The target is the glycerol operon regulatory protein from the Terrabacteria group, possibly a single domain of it.

Target sequence: MSNGVEAGRDGALIRSVDRAVAILDVLAVGGWKAGAEVARELGVHRSTALRLLATLERHGLVERDRRTAKYRLGGRLVQLASAVRGEADLRLAARPVCEALARTVSETVTLDVLDGDEIVPVEQALGSTSVVSVNWLGTRSPAHCAASGKVILAFGPEAIRSRFLTRPLERRTSRTIVDRAQLESQLDAALAAGYAHTTEELEVGLSAIAAPVRAPGGDVVAALDVSGPAHRFGDESLRELVARTREAADDLSRRLGYRPQARARDVPKT

Starting nanobody, numbered sequentially along the chain: QVQLQESGGGLVQAGGSLRLSCAASGNTSRIFNMGWYRQAPGKEREFVAAIFSNGRTKYADSVKGRFTISRDNAKNTVYLQMNSLKPEDTAVYYCASISYGYWGQGTQVTVSS

The predicted pose of the binder on its target:
């Protein structure tokens, strides 16, 4: 499933640890799952899955509903996530920027990260004209269908981009770019322009604009995304939306400590 | 960190040619997608040309066929050959490490009629 950095899954691993991590992946889809369902997805005997789930529950990594005996991810994961450098700082810095941008453009704003081949929003602010309140938080979308995915792939390490381009490209709509050469051309254009724009590639009627968010070293670690009904992203509005999105992404990068001329002087003199 | 230094700008008559150079130093593992941008007085900075890690190139429509971007990886240097120059090409030209957002200080190109 995820093509991120996967350690080996073979018999050279401590099997019980590998399976416990796989349970977390199964439950990360969301919702409540029965132990039998978890066992089926892991391909293990029910008793093995139940012992692993009990161990994870004891440590707060899964939560069991007392009435239904179903499982979901537990609250200890939030604590562990906050100890991971970068993401917690990113979300805290991003919230006010997302909220301000959403107020300014009146569209849904998300901060998106790449996990494997998929885009995952980690912050969201709703604009005043969001008739349908879509909760994007934690949803997973193929990176090639999302403006934010195109930004992160375009600015990211060549190895990541190259690996992504060797995999089948899922078609989500009739407008999804599934031709590898065409996608690569769009990534090149996003690099040159400093943003990406998609029209109905993930869902019919959905448009998005995304711009890169940089860590202090200049690496692009996220994308700031503005999305909404495609008819509101027409030529008349598009220039302003792009400008506002890029400004907000630069603001967030500065809040994270990124300096555009790190150790160099400002460039333009009049 | 990466430092970018442009050179080769100057004054040239319309129809003439110039070759700009951009030498990279410091952490040169961060110079695989490189580009040239330009800014005329009172205008926004605009894209001119890019050369990507696999050798692909991209040009703004206004310079296509007249400008050629190239690189010498052994010297960590990117070039912009500008031919058939026009007065509207007058600007400060900036080299950039696109992927990491590093910019040079710029070099002035002035095309007189």
């Amino acid at each position: 499933m995820s093509n991120g950095v996967e350690a080996g899954r073979d018999g050279a691993l401590i099997r019980s640890v590998d399976r416990a991590v796989a349970i977390l992946d199964v439950l990360a889809v969301g919702g409540w799952k029965a132990g039998a369902e978890v066992a089926r997805e892991l391909g293990v005997h029910r008793s093995t899955a139940l012992r692993l789930l009990a161990t994870l529950e004891r440590h707060g990594l899964v939560e069991r509903d007392r009435r239904t005996a179903k499982y979901r991810l537990g609250g200890r994961l939030v604590q562990l996530a906050s100890a991971v450098r970068g993401e917690a700082d990113l979300r805290l810095a991003a919230r006010p920027v997302c909220e301000a941008l959403a107020r300014t453009v009146s569209e849904t704003v998300t901060l998106d990260v790449l996990d494997g081949d998929e885009i995952v929003p980690v912050e969201q602010a709703l604009g005043s004209t969001s008739v349908v309140s879509v909760n994007w938080l934690g949803t997973r979308s193929p990176a090639h269908c999302a403006a934010s995915g195109k930004v992160i792939l375009a600015f990211g390490p060549e190895a990541i981009r190259s690996r992504f381009l060797t995999r089948p490209l899922e078609r989500r709509t009739s407008r999804t770019i599934v031709d590898r050469a065409q996608l690569e051309s769009q990534l090149d254009a996003a690099l040159a322009a400093g943003y990406a724009h998609t029209t109905e590639e993930l869902e019919v009627g959905l448009s998005a604009i995304a711009a890169p968010v940089r860590a202090p070293g200049g690496d692009v670690v996220a994308a700031l995304d503005v999305s909404g009904p495609a008819h509101r992203f027409g030529d008349e509005s598009l220039r302003e939306l792009v400008a506002r999105t890029r400004e907000a992404a630069d603001d967030l990068s500065r809040r994270l400590g990124y300096r555009p001329q790190a150790r160099a002087r400002d460039v333009p003199k009049t | 960190q990466v430092q970018l230094q442009e050179s080769g700008g100057g004054l040239v008559q319309a129809g003439g040619s110039l070759r700009l150079s951009c030498a990279a130093s410091g952490n040169t593992s961060r110079i695989f997608n490189m580009g040239w941008y330009r800014q005329a007085p009172g205008k926004e900075r605009e894209f001119v040309a890019a050369i990507f890690s696999n050798g692909r190139t991209k040009y703004a429509d206004s310079v296509k066929g007249r400008f050629t971007i190239s690189r010498d990886n052994a010297k960590n240097t990117v070039y912009l050959q500008m031919n058939s120059l026009k007065p509207e090409d007058t600007a400060v030209y900036y080299c950039a490490s696109i992927s990491y957002g590093y910019w040079g200080q710029g070099t002035q190109v002035t095309v007189s009629s």

All structures and outcomes described here come from computational predictions assessed at the binding interface, not from measurements.

Replacing R with Q at binder position 30, in CDR1, gives a variant that ranks lower than the starting design. R30 hydrogen-bonds to the backbone of G217 in a target loop, while the variant cannot be placed reliably on the target. The shorter glutamine may fail to hold that bond in this setting. The starting design remains the baseline.

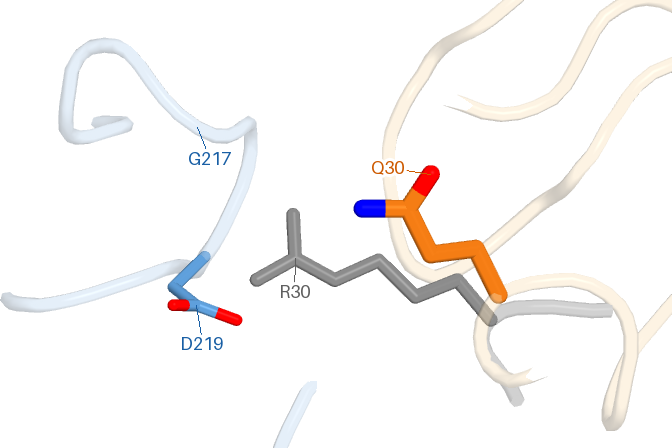
R to Q at position 30 near target G217 and D219, with the old side chain in gray, the new one in orange and target residues in blue. Throughout, dashed lines are the polar contacts of just the one model drawn; some don't hold up in repeat predictions, and the text doesn't count them.

G to Y at position 101, in CDR3, is predicted to weaken binding. The backbone of G101 hydrogen-bonds to target Y258, and with tyrosine here the binding mode becomes uncertain. Where the main chain lies this close to the target, there may be little room for a ring. G101 stays.

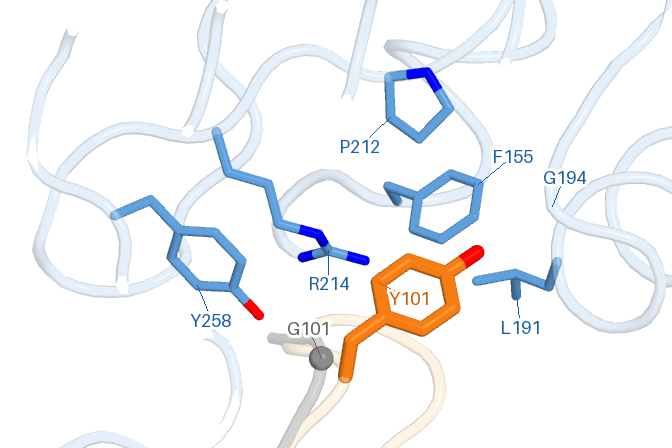
G to Y at position 101, with target F155, L191, R214 and Y258.

With R to Y at position 30 and I to L at position 98, the variant ranks higher. Y30 gives up the bond to target G217 and finds no lasting partner. In CDR3, L98 does what isoleucine did, resting against target L191 and hydrogen-bonding through its backbone to target R214. Binder N33 now also meets L191. A closer fit around that hydrophobic side chain could explain the gain, though neither replacement is tested alone. Both enter the baseline.

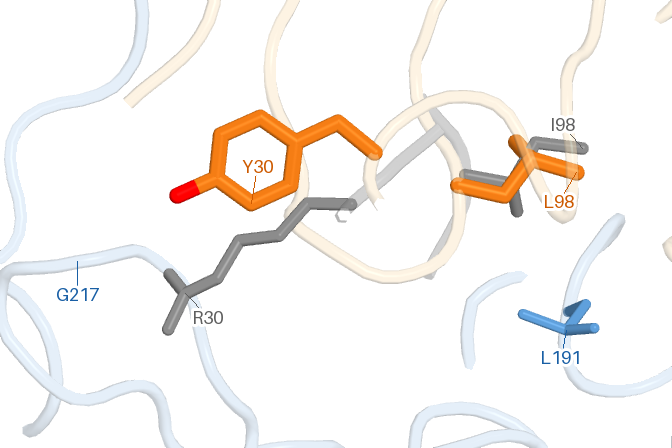
I to L at position 98 and R to Y at position 30, with target L191 and G217.

Two CDR2 replacements, F to Y at position 52 and R to G at position 56, are together predicted to weaken binding greatly. In the baseline, F52 lies against D188 and L191 on a target helix. R56 forms salt bridges with E184 and D188 on the same helix and hydrogen-bonds to the E184 backbone. The variant has no dependable placement. Glycine removes the charge pairing and tyrosine adds a polar hydroxyl near a hydrophobic contact, so either could be responsible. Neither is kept.

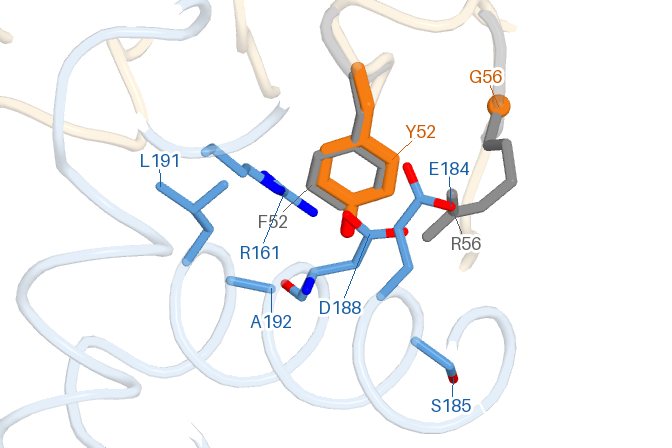
F to Y at position 52 and R to G at position 56, with target E184, D188, L191 and A192.

A variant carrying G to D at position 26 and R to Y at position 56 ranks far lower. G26, in CDR1, has no regular contact with the target, whereas R56 pairs with the acidic target residues E184 and D188. The prediction does not settle on a binding mode. Losing the positive charge is a plausible cause, although aspartate could also disturb the shape of CDR1. The baseline is unchanged.

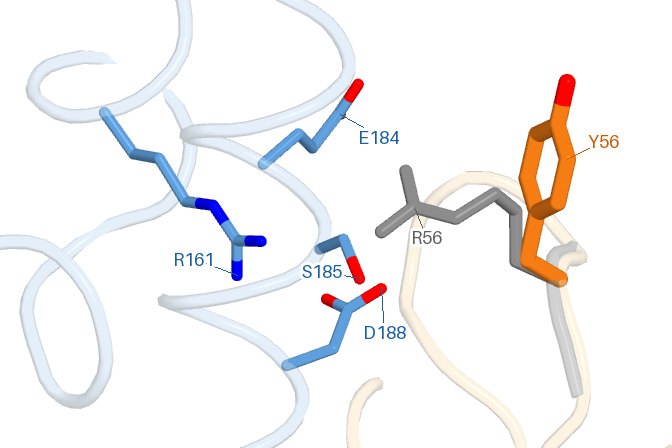
R to Y at position 56, with target R161, E184, S185 and D188.

N to S at position 54, combined with Y to H at position 100, is predicted to strengthen binding. N54 in CDR2 only grazes target E184, and S54 loses even that contact. In CDR3, Y100 lies against target G218 and D219. H100 still meets G218 and keeps the backbone bond to target Y258, but now hydrogen-bonds to D219. A smaller, polar ring seems well suited to this acidic neighbor, though the serine may contribute too. Both replacements are carried forward.

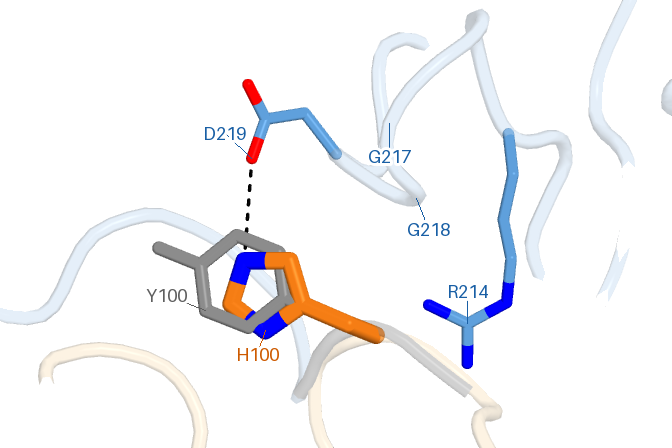
Y to H at position 100, with target R214, G217, G218 and D219.

The variant with F to D at position 52 and Y to F at position 102 is predicted to bind much more weakly. Baseline Y102, in CDR3, hydrogen-bonds to the backbone of target G217 and nestles against G217, Y258 and P260. Phenylalanine keeps the ring but lacks the hydroxyl. Aspartate at 52, meanwhile, would put a negative charge beside target D188 and give up the aromatic contact with L191. No reliable complex emerges to tell these effects apart, and both replacements are dropped.

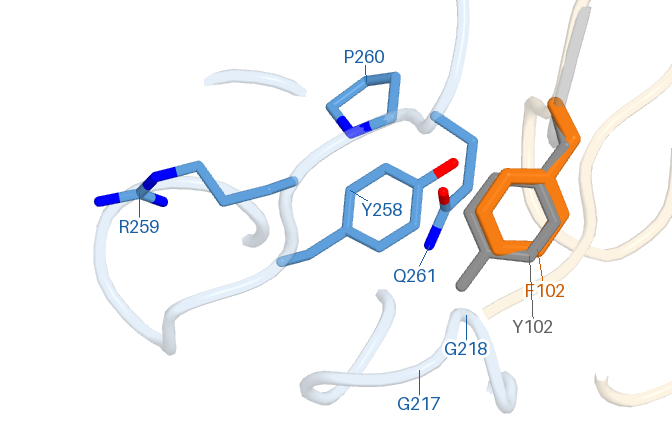
Y to F at position 102, with target G217, G218, Y258 and P260.

Changing Y to Q at position 30 yields a variant that ranks higher. In the current baseline Y30 does reach the backbone of target G217, and Q30 makes a hydrogen bond there too, while the binder shifts on the target. The shared bond does not explain the gain, though a slimmer side chain may allow better seating. Glutamine ranked below arginine in the starting design, so its value here may depend on the rest of the binder. Q30 joins the baseline.

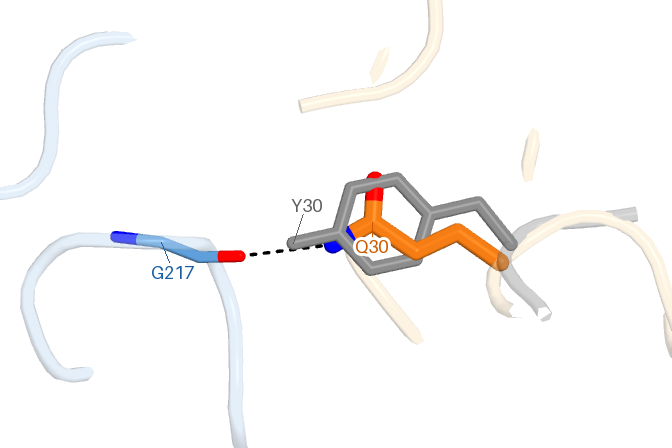
Y to Q at position 30, with target G217.

Pairing F to Y at position 52 with S to A at position 53 sends the variant far down the ranking. S53, in CDR2, hydrogen-bonds to target E158, which an alanine side chain cannot do, and the variant's placement is uncertain. Both variants containing Y52 fare badly, suggesting that a hydroxyl is unwelcome near target D188 and L191, but each also removes a polar contact elsewhere. F52 and S53 stay.

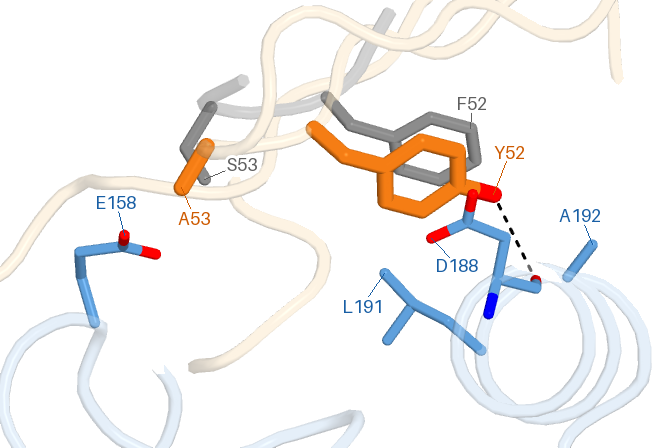
F to Y at position 52 and S to A at position 53, with target E158, D188, L191 and A192.

S to T at position 99, in CDR3, ranks lower. Both residues hydrogen-bond through the backbone to target R214, and threonine, with its extra methyl group, also touches target F155. These contacts do not account for the drop, and serine is retained.

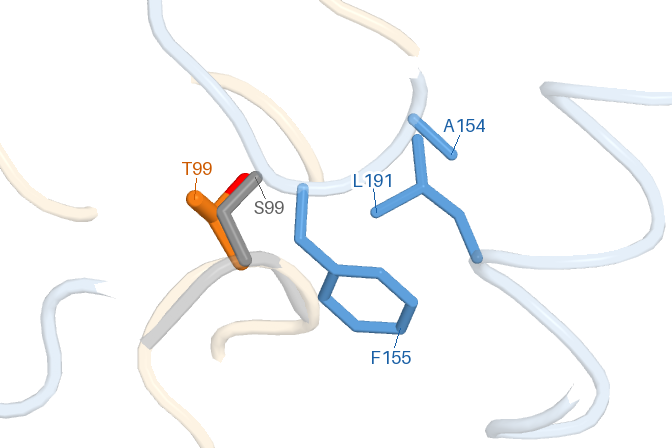
S to T at position 99, with target A154, F155 and L191.

With F to K at position 32, in CDR1, the nanobody is predicted to bind more tightly. Neither residue has a sustained contact with the target. The new contact appears elsewhere, between framework Q105 and target R263. Any benefit is therefore probably indirect, perhaps through the shape of CDR1 or the seating of the binder. K32 becomes part of the baseline.

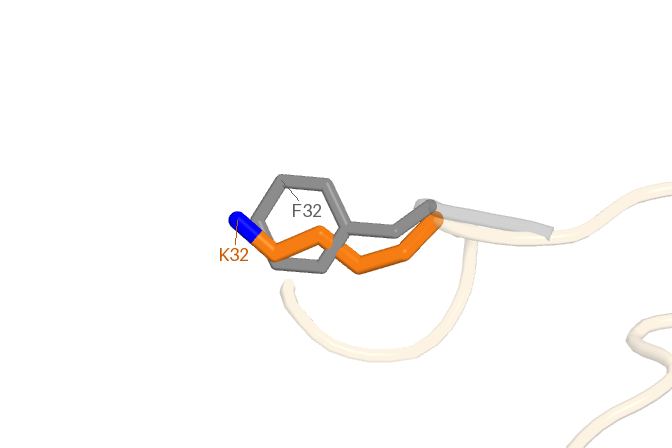
F to K at position 32, with no target residue near enough to be drawn.

T to I at position 28 together with S to T at position 99 leaves the ranking about the same. Position 28, in CDR1, stays clear of the target with either residue. T99 again keeps the backbone bond to target R214 and reaches F155, with no evident benefit. Neither replacement is adopted.

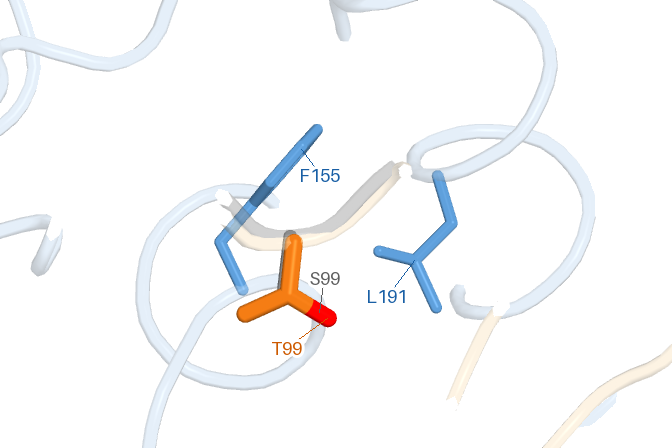
S to T at position 99, with target F155 and L191.

On its own in the K32 baseline, S to T at position 99 makes little difference to predicted binding. T99 holds the bond to target R214 and touches F155, while binder Q105 loses its contact with target R263. Across these backgrounds threonine is neutral at best, a reminder that an added contact need not improve an interface. S99 stays.

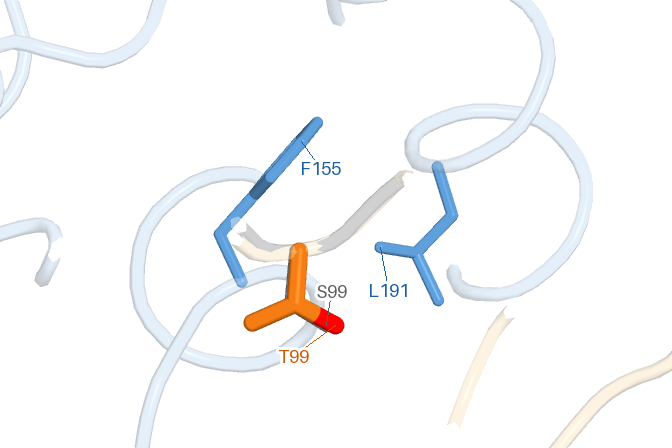
S to T at position 99 as the only replacement, with target F155 and L191.

A variant with I to V at position 31 and K to L at position 58 ranks about level with the baseline. Neither residue at 31, in CDR1, engages the target. K58, in CDR2, lies along target A189 and A192, whereas L58 only brushes these and D188. The contact between binder Q105 and target R263 is also lost. That so little changes suggests both contacts are minor. The baseline stands.

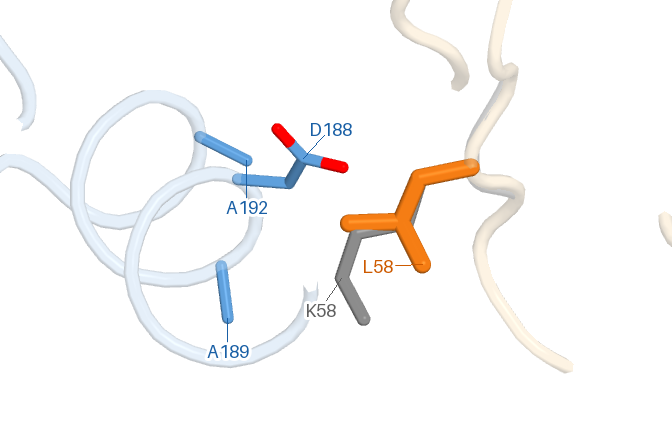
K to L at position 58, with target D188, A189 and A192.

F to I at position 52 plus G to Y at position 101 is predicted to weaken binding sharply. The variant has no trustworthy placement, so the contacts of F52 with target D188 and L191, and of G101 with target Y258, have no clear counterparts. Y101 was already unfavorable alone in the starting design. Branched isoleucine may also be a poor substitute for a flat ring, but this pairing cannot show that. Both are discarded.

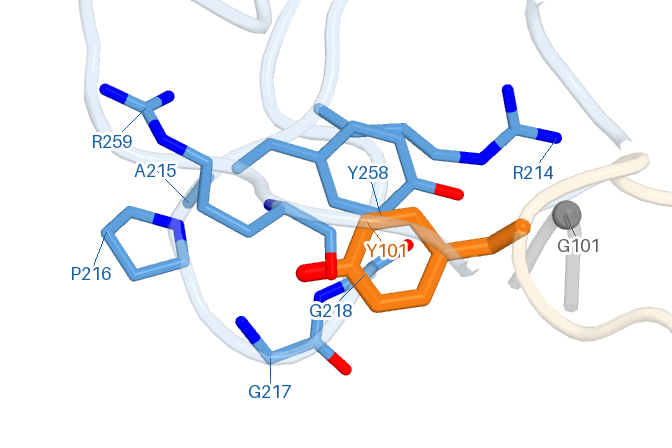
G to Y at position 101, with target R214, P216, G217 and Y258.

With S to G at position 53 and Y to R at position 102, the variant ranks lower. G53 loses the hydrogen bond to target E158. R102 bonds to the backbone of target R259, but gives up the tyrosine's bonds to the G217 and G218 backbone and its fit against G217, Y258 and P260. Elsewhere, binder H100 loses a backbone bond to target R214, binder W103 leaves target A264, and binder R56 comes near the like-charged target R161. The new bond apparently cannot offset these changes, and neither replacement is kept.

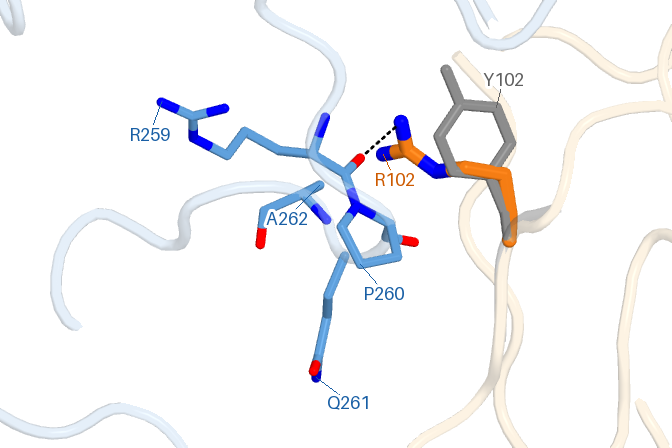
Y to R at position 102, with target R259, P260, Q261 and A262.

The best design overall carries R to Q at position 30, F to K at 32, N to S at 54, I to L at 98 and Y to H at 100. It ranks far higher than the starting design, and its interface is predicted with confidence.

Final sequence: QVQLQESGGGLVQAGGSLRLSCAASGNTSQIKNMGWYRQAPGKEREFVAAIFSSGRTKYADSVKGRFTISRDNAKNTVYLQMNSLKPEDTAVYYCASLSHGYWGQGTQVTVSS

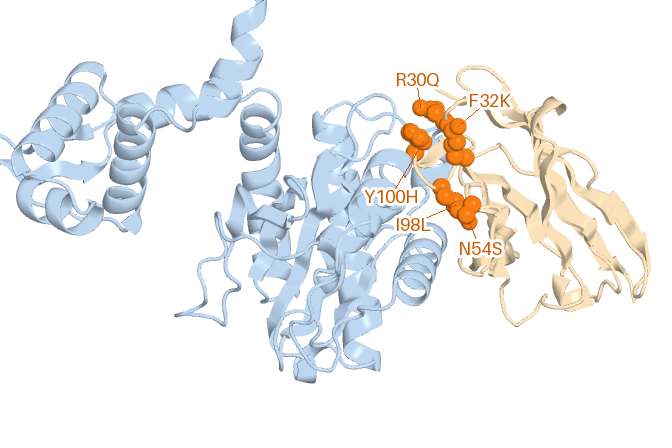
The whole final complex, with the target in pale blue, the binder in pale orange and side chains that differ from the start as orange spheres.

The predictions favor a binder that covers the target's helical surface around L191 and A192 with mostly nonpolar contacts and answers the nearby acids with complementary side chains. Binder F52, L98 and N33 gather around L191, while framework F47 rests on A192 and Y37 bonds to its backbone. Positively charged R56 pairs with target D188, and the small hydroxyl side chain of S53 bonds to target E158. Every variant altering 52, 53 or 56 ranks lower, although each carries a second replacement.

In CDR3, the favored arrangement runs the main chain of positions 98 to 101 close to target R214 and Y258, with serine at 99 and glycine at 101. A polar ring at 100 can bond to target D219. Tyrosine at 102 supplies both a ring for target Y258 and P260 and a hydroxyl for the G217 loop, which Q30 also reaches in this background. Framework R45, Y94, W103 and Q105 extend the interface to the target stretch from Q261 to A264.

The predictions argue against bulk at 101, and less directly against replacing the phenylalanine at 52, removing the charge at 56, or losing the hydroxyls at 53 and 102. The replacements tried at 28, 31, 58 and 99 offer no predicted gain, while lysine at 32 is favored despite making no steady contact of its own.